Student: The target is a ROK family protein from Streptomyces, possibly a single domain: MPNDLVAALDIGGTKIAGALVDGGGGLLTRVQRPTPAREDATRMSAAVDAVLRELTEAPAWTRVAAVGIGSAGPV

The starting binder is a nanobody, numbered sequentially rather than by an antibody scheme: QVQLQESGGGLVQAGGSLRLSCAASGSISIILDMGWYRQAPGKQRELVAAISLFGSTTYANSVKGRFTISRDNAANTVYLQMNSLKPEDTAVYYCNVRANLRGEPVQNYWGQGTQVTVSS

In silico complex, binder last:
Amino acid sequence: MPNDLVAALDIGGTKIAGALVDGGGGLLTRVQRPTPAREDATRMSAAVDAVLRELTEAPAWTRVAAVGIGSAGPV
Amino acid sequence: QVQLQESGGGLVQAGGSLRLSCAASGSISIILDMGWYRQAPGKQRELVAAISLFGSTTYANSVKGRFTISRDNAANTVYLQMNSLKPEDTAVYYCNVRANLRGEPVQNYWGQGTQVTVSS
Repeated sequence: MPNDLVAALDIGGTKIAGALVDGGGGLLTRVQRPTPAREDATRMSAAVDAVLRELTEAPAWTRVAAVGIGSAGPV
Repeated sequence: QVQLQESGGGLVQAGGSLRLSCAASGSISIILDMGWYRQAPGKQRELVAAISLFGSTTYANSVKGRFTISRDNAANTVYLQMNSLKPEDTAVYYCNVRANLRGEPVQNYWGQGTQVTVSS
């Protein structure tokens, strides 16, 4: 649907960033948290979940139709 | 709306195993968390296990090492593998889904419950 949003999360080397993205590529609601050590899978999962939870609290969340996650790290 | 179809409950002897399943269907947009709560007679409903969209798990201390939660996101289904069952695990087990319908805020949805009875 043309008015749908996508929740996009990006796991970077220093920050995990989240945003709600509209059909024109505009960013609404931006969230970020520090990236934990890669070998600590539990802390990594918790950090990703925290970004997602904060995005779900945004008023625009009701327009979200999909969630996507990407990684900019070496693997 | 949302339907949660629970299965896998029943009567089992202590030390035995059961596997609970809960499939979510309906006008769901995003399922964030899925999990299981239980309630024994005269007690409050308590969290047993939960799993997030990205696989992070939480367990009640009383079930750690014995129960394993998993989810199949393509099937919108959550599972609870219950091993080494004890009489204290006897309860009605409820599926819980934290999700939003399109155009609506995140809400909790509950199954009707499935009885688990563990005999000595």

Where do they meet?

Tutor: Along the target's helical stretch from Thr42 to Arg63, the following loop, and strand residues including Val67 and Ile69. All structures and binding outcomes here are computational estimates, with nothing measured. Each round is compared with the reference, the best design so far.

Student: What happens when binder leucine 53 goes to alanine and proline 105 to threonine?

Tutor: Predicted affinity decreases sharply, and no reliable pose emerges. Leu53 in CDR2 rests against target Leu52 and Val67, which alanine is probably too short to reach. Pro105 in CDR3 touches target Thr62, so either replacement could be responsible.

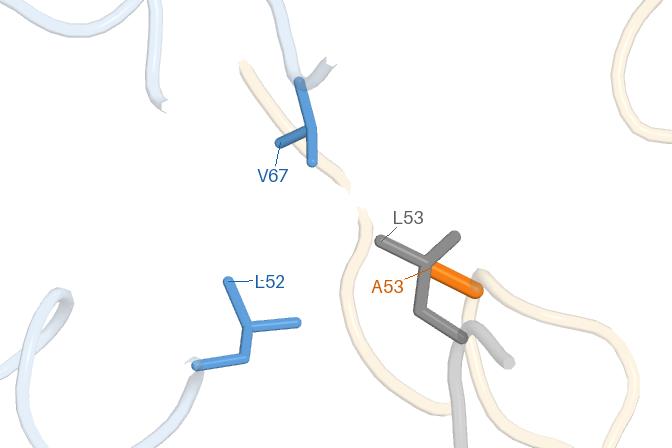
Leucine 53 to alanine beside target Leu52 and Val67, with the old side chain gray, the new orange and target residues blue. These views use one predicted model apiece and draw its polar contacts as dashes; the text counts only contacts that most of the models share.

Student: And isoleucine 30 to valine with aspartate 33 to tryptophan, both in CDR1?

Tutor: The pair is predicted to be damaging, leaving the pose uncertain. Ile30 lies against target Trp61, Ala66 and Val67. Valine keeps its hydrophobic character, whereas tryptophan cannot reproduce Asp33's salt bridge to target Arg53.

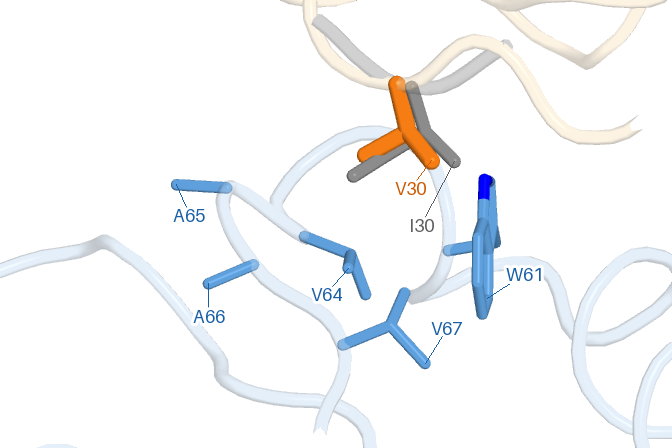
Isoleucine 30 to valine near target Trp61, Ala66 and Val67.

Student: Leucine 53 to glutamate, plus glycine 103 to leucine?

Tutor: The modelled interface deteriorates badly, with no dependable pose. Charge is likely unwelcome against target Leu52 and Val67, though the second replacement might disturb Gly103's backbone hydrogen bond to target Thr62.

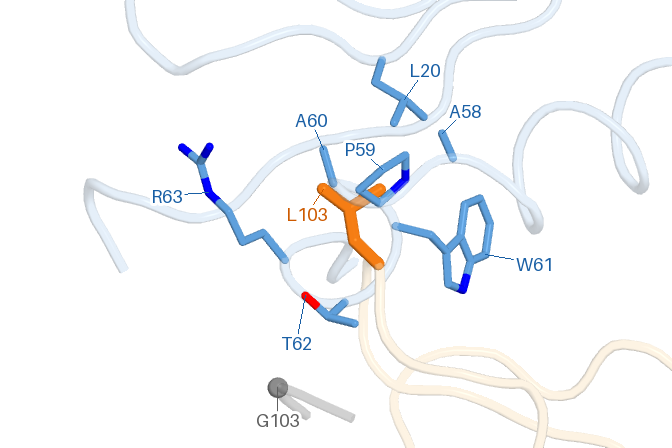
Glycine 103 to leucine, overlaid on the reference pose near target Thr62 and Arg63.

Student: What about glutamate 104 to arginine and valine 106 to alanine?

Tutor: Predicted affinity is lower. Either residue at 104 only grazes target Thr62, while alanine loses Val106's light touch on target Thr56 and Trp61. That loss may matter, despite added packing by binder Ile30 and Asn100.

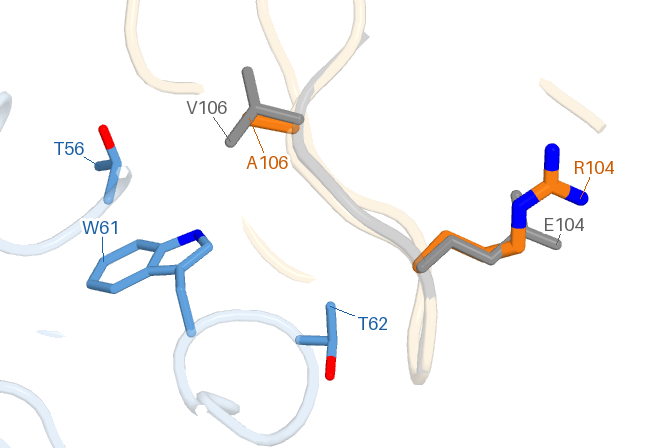
Valine 106 to alanine and glutamate 104 to arginine near target Thr56, Trp61 and Thr62.

Student: Asparagine 100 to valine with arginine 102 to tyrosine?

Tutor: This is predicted to diminish binding greatly, and the pose becomes unreliable. Valine's side chain cannot supply Asn100's hydrogen bond to target Trp61, nor tyrosine Arg102's salt bridge to target Asp4. Their effects cannot be separated.

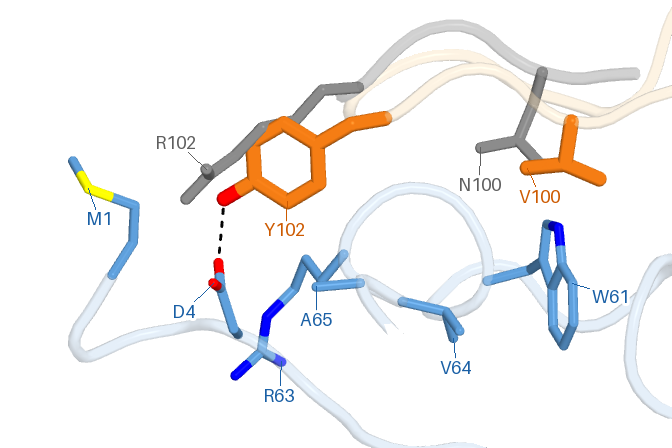
Arginine 102 to tyrosine and asparagine 100 to valine near target Asp4 and Trp61.

Student: Suppose serine 52 goes to phenylalanine and glycine 103 to leucine.

Tutor: They are predicted to be tolerated, without real gain, so the reference stays. Phe52 trades serine's hydrogen bond to target Asp49 for packing on Asp49 and Arg53. Leu103 keeps the backbone bond to target Thr62 and reaches Arg63, which suggests Glu53 was the problem in its earlier pairing.

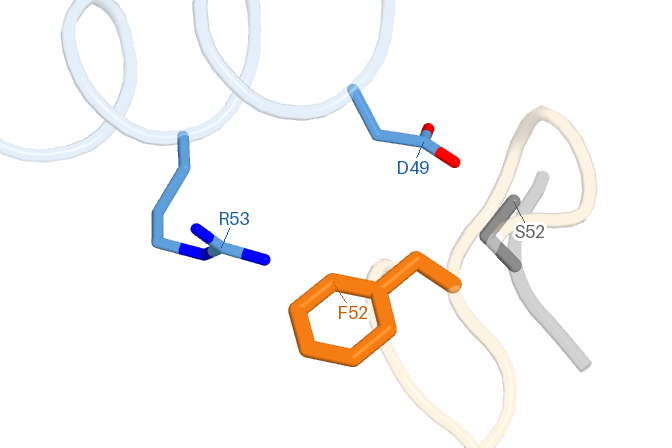
Serine 52 to phenylalanine beside target Asp49 and Arg53.

Student: How about leucine 32 to lysine, serine 52 to phenylalanine and glycine 103 to serine?

Tutor: Predicted affinity decreases steeply, with no trustworthy pose. Since the previous round accommodates Phe52 and a side chain at 103, suspicion falls on lysine, which puts charge where Leu32 meets target Leu52, Thr56 and Trp61.

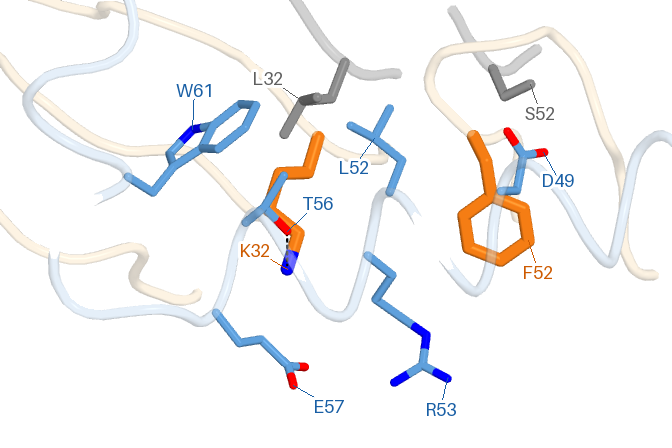
Leucine 32 to lysine and serine 52 to phenylalanine near target Asp49, Leu52, Thr56 and Trp61.

Student: Glutamate 104 to tyrosine and proline 105 to phenylalanine?

Tutor: The modelled interface deteriorates. Tyr104 only skims the target, and Phe105 adds target Pro59 to proline's Thr62 contact. However, binder Leu32 loses target Trp61 and binder Leu53 loses target Leu52, so peripheral bulk may unsettle the central packing.

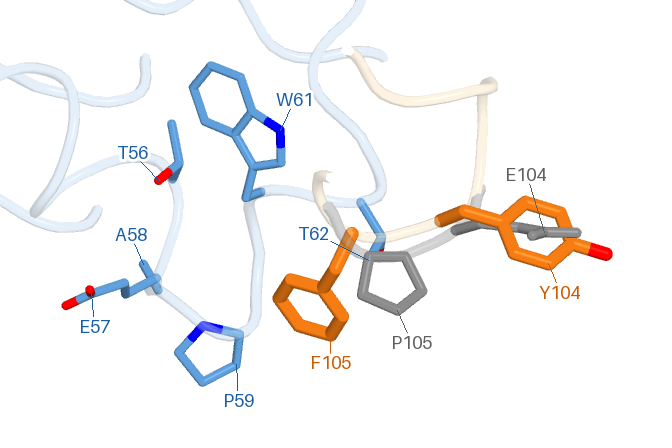
Proline 105 to phenylalanine and glutamate 104 to tyrosine near target Pro59, Trp61 and Thr62.

Student: And phenylalanine 54 to glutamine with arginine 102 to tyrosine?

Tutor: Predicted affinity is far lower, and no convincing pose remains. Phe54 covers target Val48, Leu52 and Ile69, a greasy patch that probably suits a polar amide poorly. Tyr102 could also contribute.

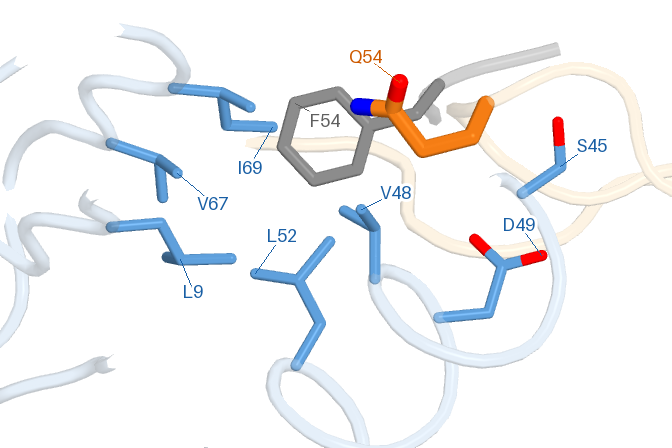
Phenylalanine 54 to glutamine near target Val48, Leu52 and Ile69.

Student: Serine 56 to histidine and glutamate 104 to serine?

Tutor: This is predicted to boost binding, and it becomes the reference. Ser56 offers a hydrogen bond to target Asp49; histidine instead packs along Ser45, Ala46 and Asp49, bonding to Ser45 and the Ala46 backbone. Position 104 still hardly meets the target, making the polar ring the likelier contributor.

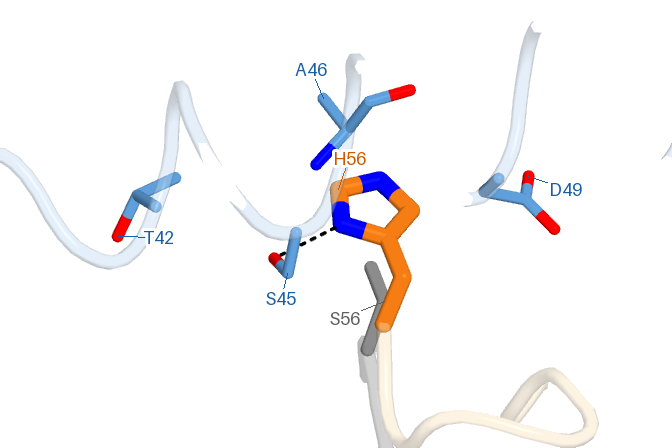
Serine 56 to histidine beside target Ser45, Ala46 and Asp49.

Student: From there, leucine 32 to histidine and aspartate 33 to arginine?

Tutor: They are predicted to be very damaging, with the pose in doubt. Histidine brings polarity to Leu32's largely hydrophobic contacts. Asp33 now sits near target Asp49, so reversing its charge looks attractive, but target Arg53 may repel arginine.

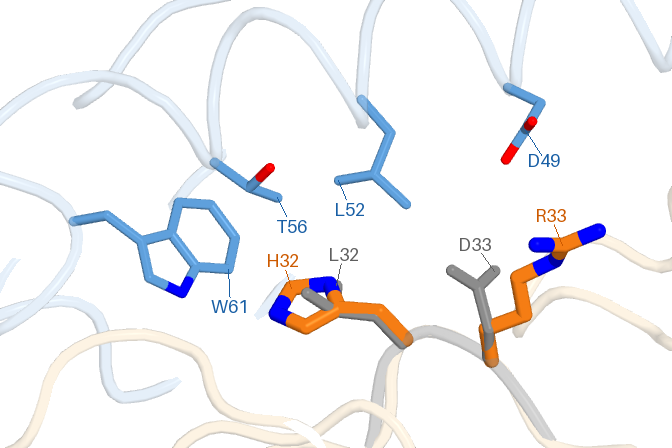
Leucine 32 to histidine and aspartate 33 to arginine, overlaid on the reference pose near target Asp49, Leu52 and Trp61.

Student: Leucine 32 to isoleucine with glycine 103 to asparagine?

Tutor: The modelled interface improves, and both carry forward. Ile32 retains target Thr56 and Trp61 but loses Leu52, Asn103 preserves the backbone bond to target Thr62, and binder Pro105 eases away from Thr62. These contacts don't explain the gain.

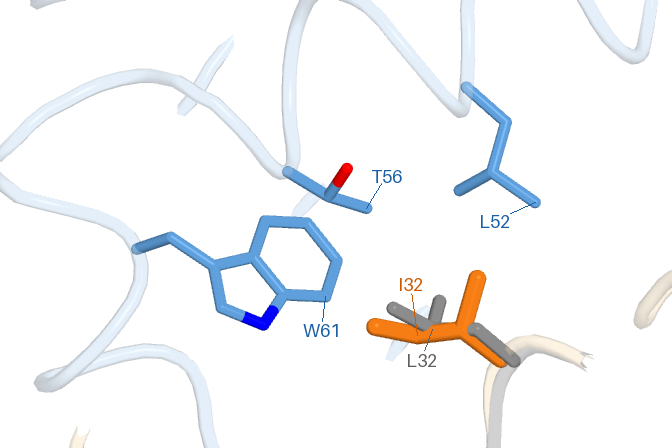
Leucine 32 to isoleucine near target Leu52, Thr56 and Trp61.

Student: What of histidine 56 to phenylalanine and serine 104 to histidine?

Tutor: Predicted affinity decreases markedly. Phenylalanine covers the same target Ser45, Ala46 and Asp49 but makes neither of histidine's hydrogen bonds. With position 104 still marginal, this suggests a ring alone is insufficient at 56.

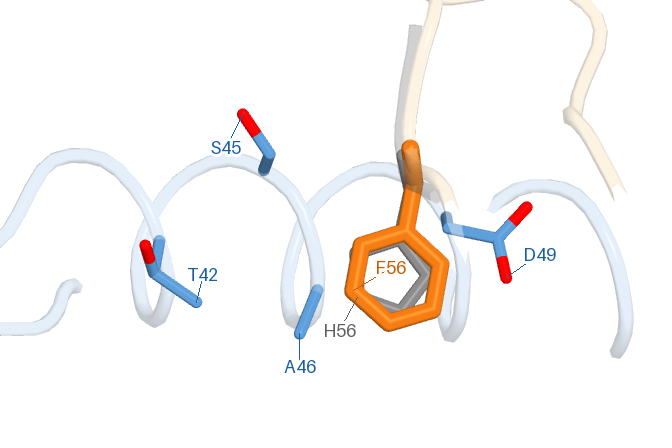
Histidine 56 to phenylalanine beside target Ser45, Ala46 and Asp49.

Student: Aspartate 33 to arginine, with histidine 56 back to serine?

Tutor: The modelled interface deteriorates severely, yielding no credible pose. Serine presumably surrenders histidine's packing on the target helix. Yet the starting design holds its pose with Ser56, which casts further suspicion on Arg33.

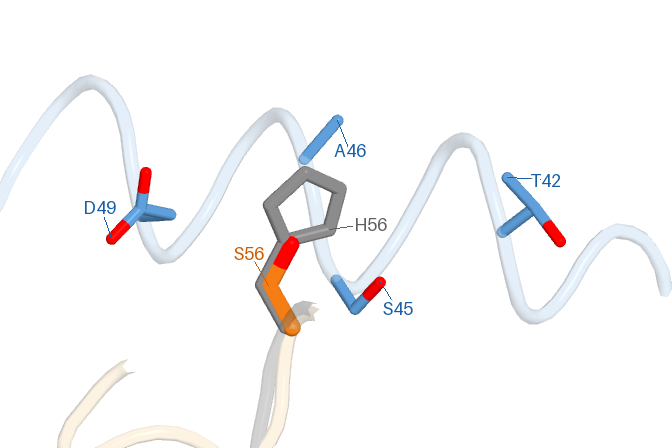
Histidine 56 to serine, overlaid on the reference pose near target Ser45, Ala46 and Asp49.

Student: Serine 104 to asparagine and proline 105 to histidine?

Tutor: Predicted affinity is much lower, without a settled pose. Both original residues merely brush target Thr62, so contacts offer little explanation. Proline's rigidity may help shape CDR3.

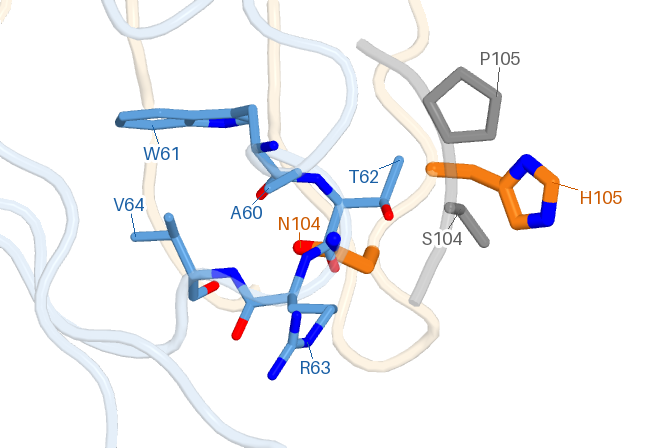
Serine 104 to asparagine and proline 105 to histidine, overlaid on the reference pose near target Trp61 and Thr62.

Student: Isoleucine 30 to valine, phenylalanine 54 to valine and arginine 102 to proline?

Tutor: Together they are predicted to be advantageous, giving a new reference. Val30 keeps target Trp61 and Val67, exchanging Ala66 for Val64 and Ala65. Val54 keeps target Val48, Leu52 and Ile69, trading Leu9 and Val67 for Asp49. Pro102 forfeits the salt bridge to target Asp4, and binder Ser29 loses a hydrogen bond. In return, binder Asn100 packs on target Trp61 and bonds to the Val64 backbone, while binder Ser104 bonds to the Thr62 backbone. Proline may help arrange the loop, but no replacement is isolated.

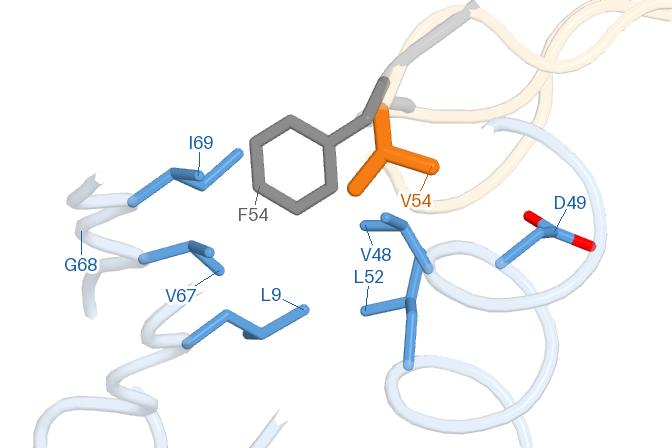
Phenylalanine 54 to valine near target Val48, Asp49, Leu52 and Ile69.

Student: Histidine 56 to glutamine and valine 106 to alanine?

Tutor: These are predicted to diminish binding. Glutamine preserves histidine's contacts and adds a bond to the target's Ala46 backbone. Alanine, however, loses target Trp61, while binder Asn100 loses its packing there and its bond to target Val64. Ala106 is the likelier cause, echoing its earlier round.

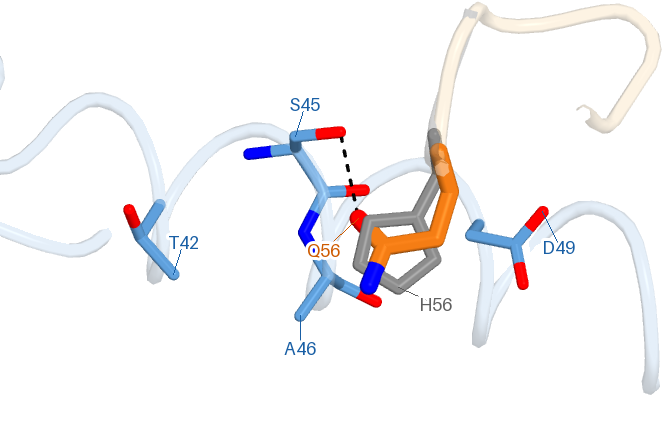
Histidine 56 to glutamine beside target Ser45, Ala46 and Asp49.

Student: Which design is best overall?

Tutor: The reference carrying Val30, Ile32, Val54, His56, Pro102, Asn103 and Ser104. Its modelled interface is confident and far better than the starting one: QVQLQESGGGLVQAGGSLRLSCAASGSISVIIDMGWYRQAPGKQRELVAAISLVGHTTYANSVKGRFTISRDNAANTVYLQMNSLKPEDTAVYYCNVRANLPNSPVQNYWGQGTQVTVSS

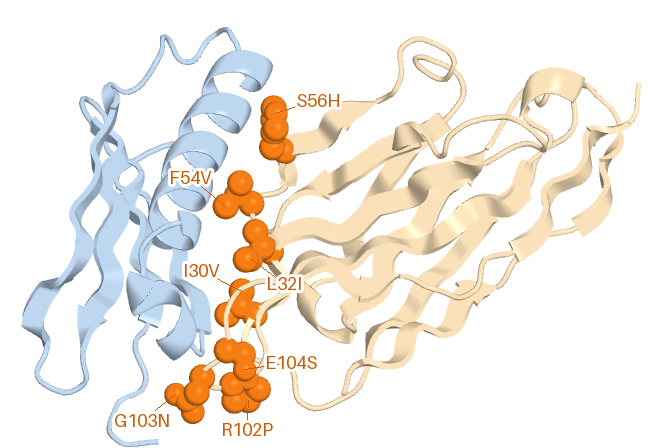
The final complex, with the target pale blue, the binder pale orange and side chains differing from the start as orange spheres.

Student: So what does this target want?

Tutor: The predictions favor hydrophobic side chains at binder positions 30, 32, 53 and 54, covering target Val48, Leu52, Trp61, Val67 and Ile69; valine suffices at 30 and 54. Position 56 appears to need both packing and hydrogen bonding near target Ser45, and Asp33 complements target Arg53. In CDR3, they favor Asn100 and Val106 against target Trp61, backbone bonds from 103 and 104 to target Thr62, and Pro105. The salt bridge to target Asp4 seems dispensable.

Although the replacements always come in combination, the predictions argue against polar or charged residues at 32, 53 and 54, alanine at 53 or 106, arginine or tryptophan at 33, phenylalanine at 56, tyrosine at 102 and replacing Pro105.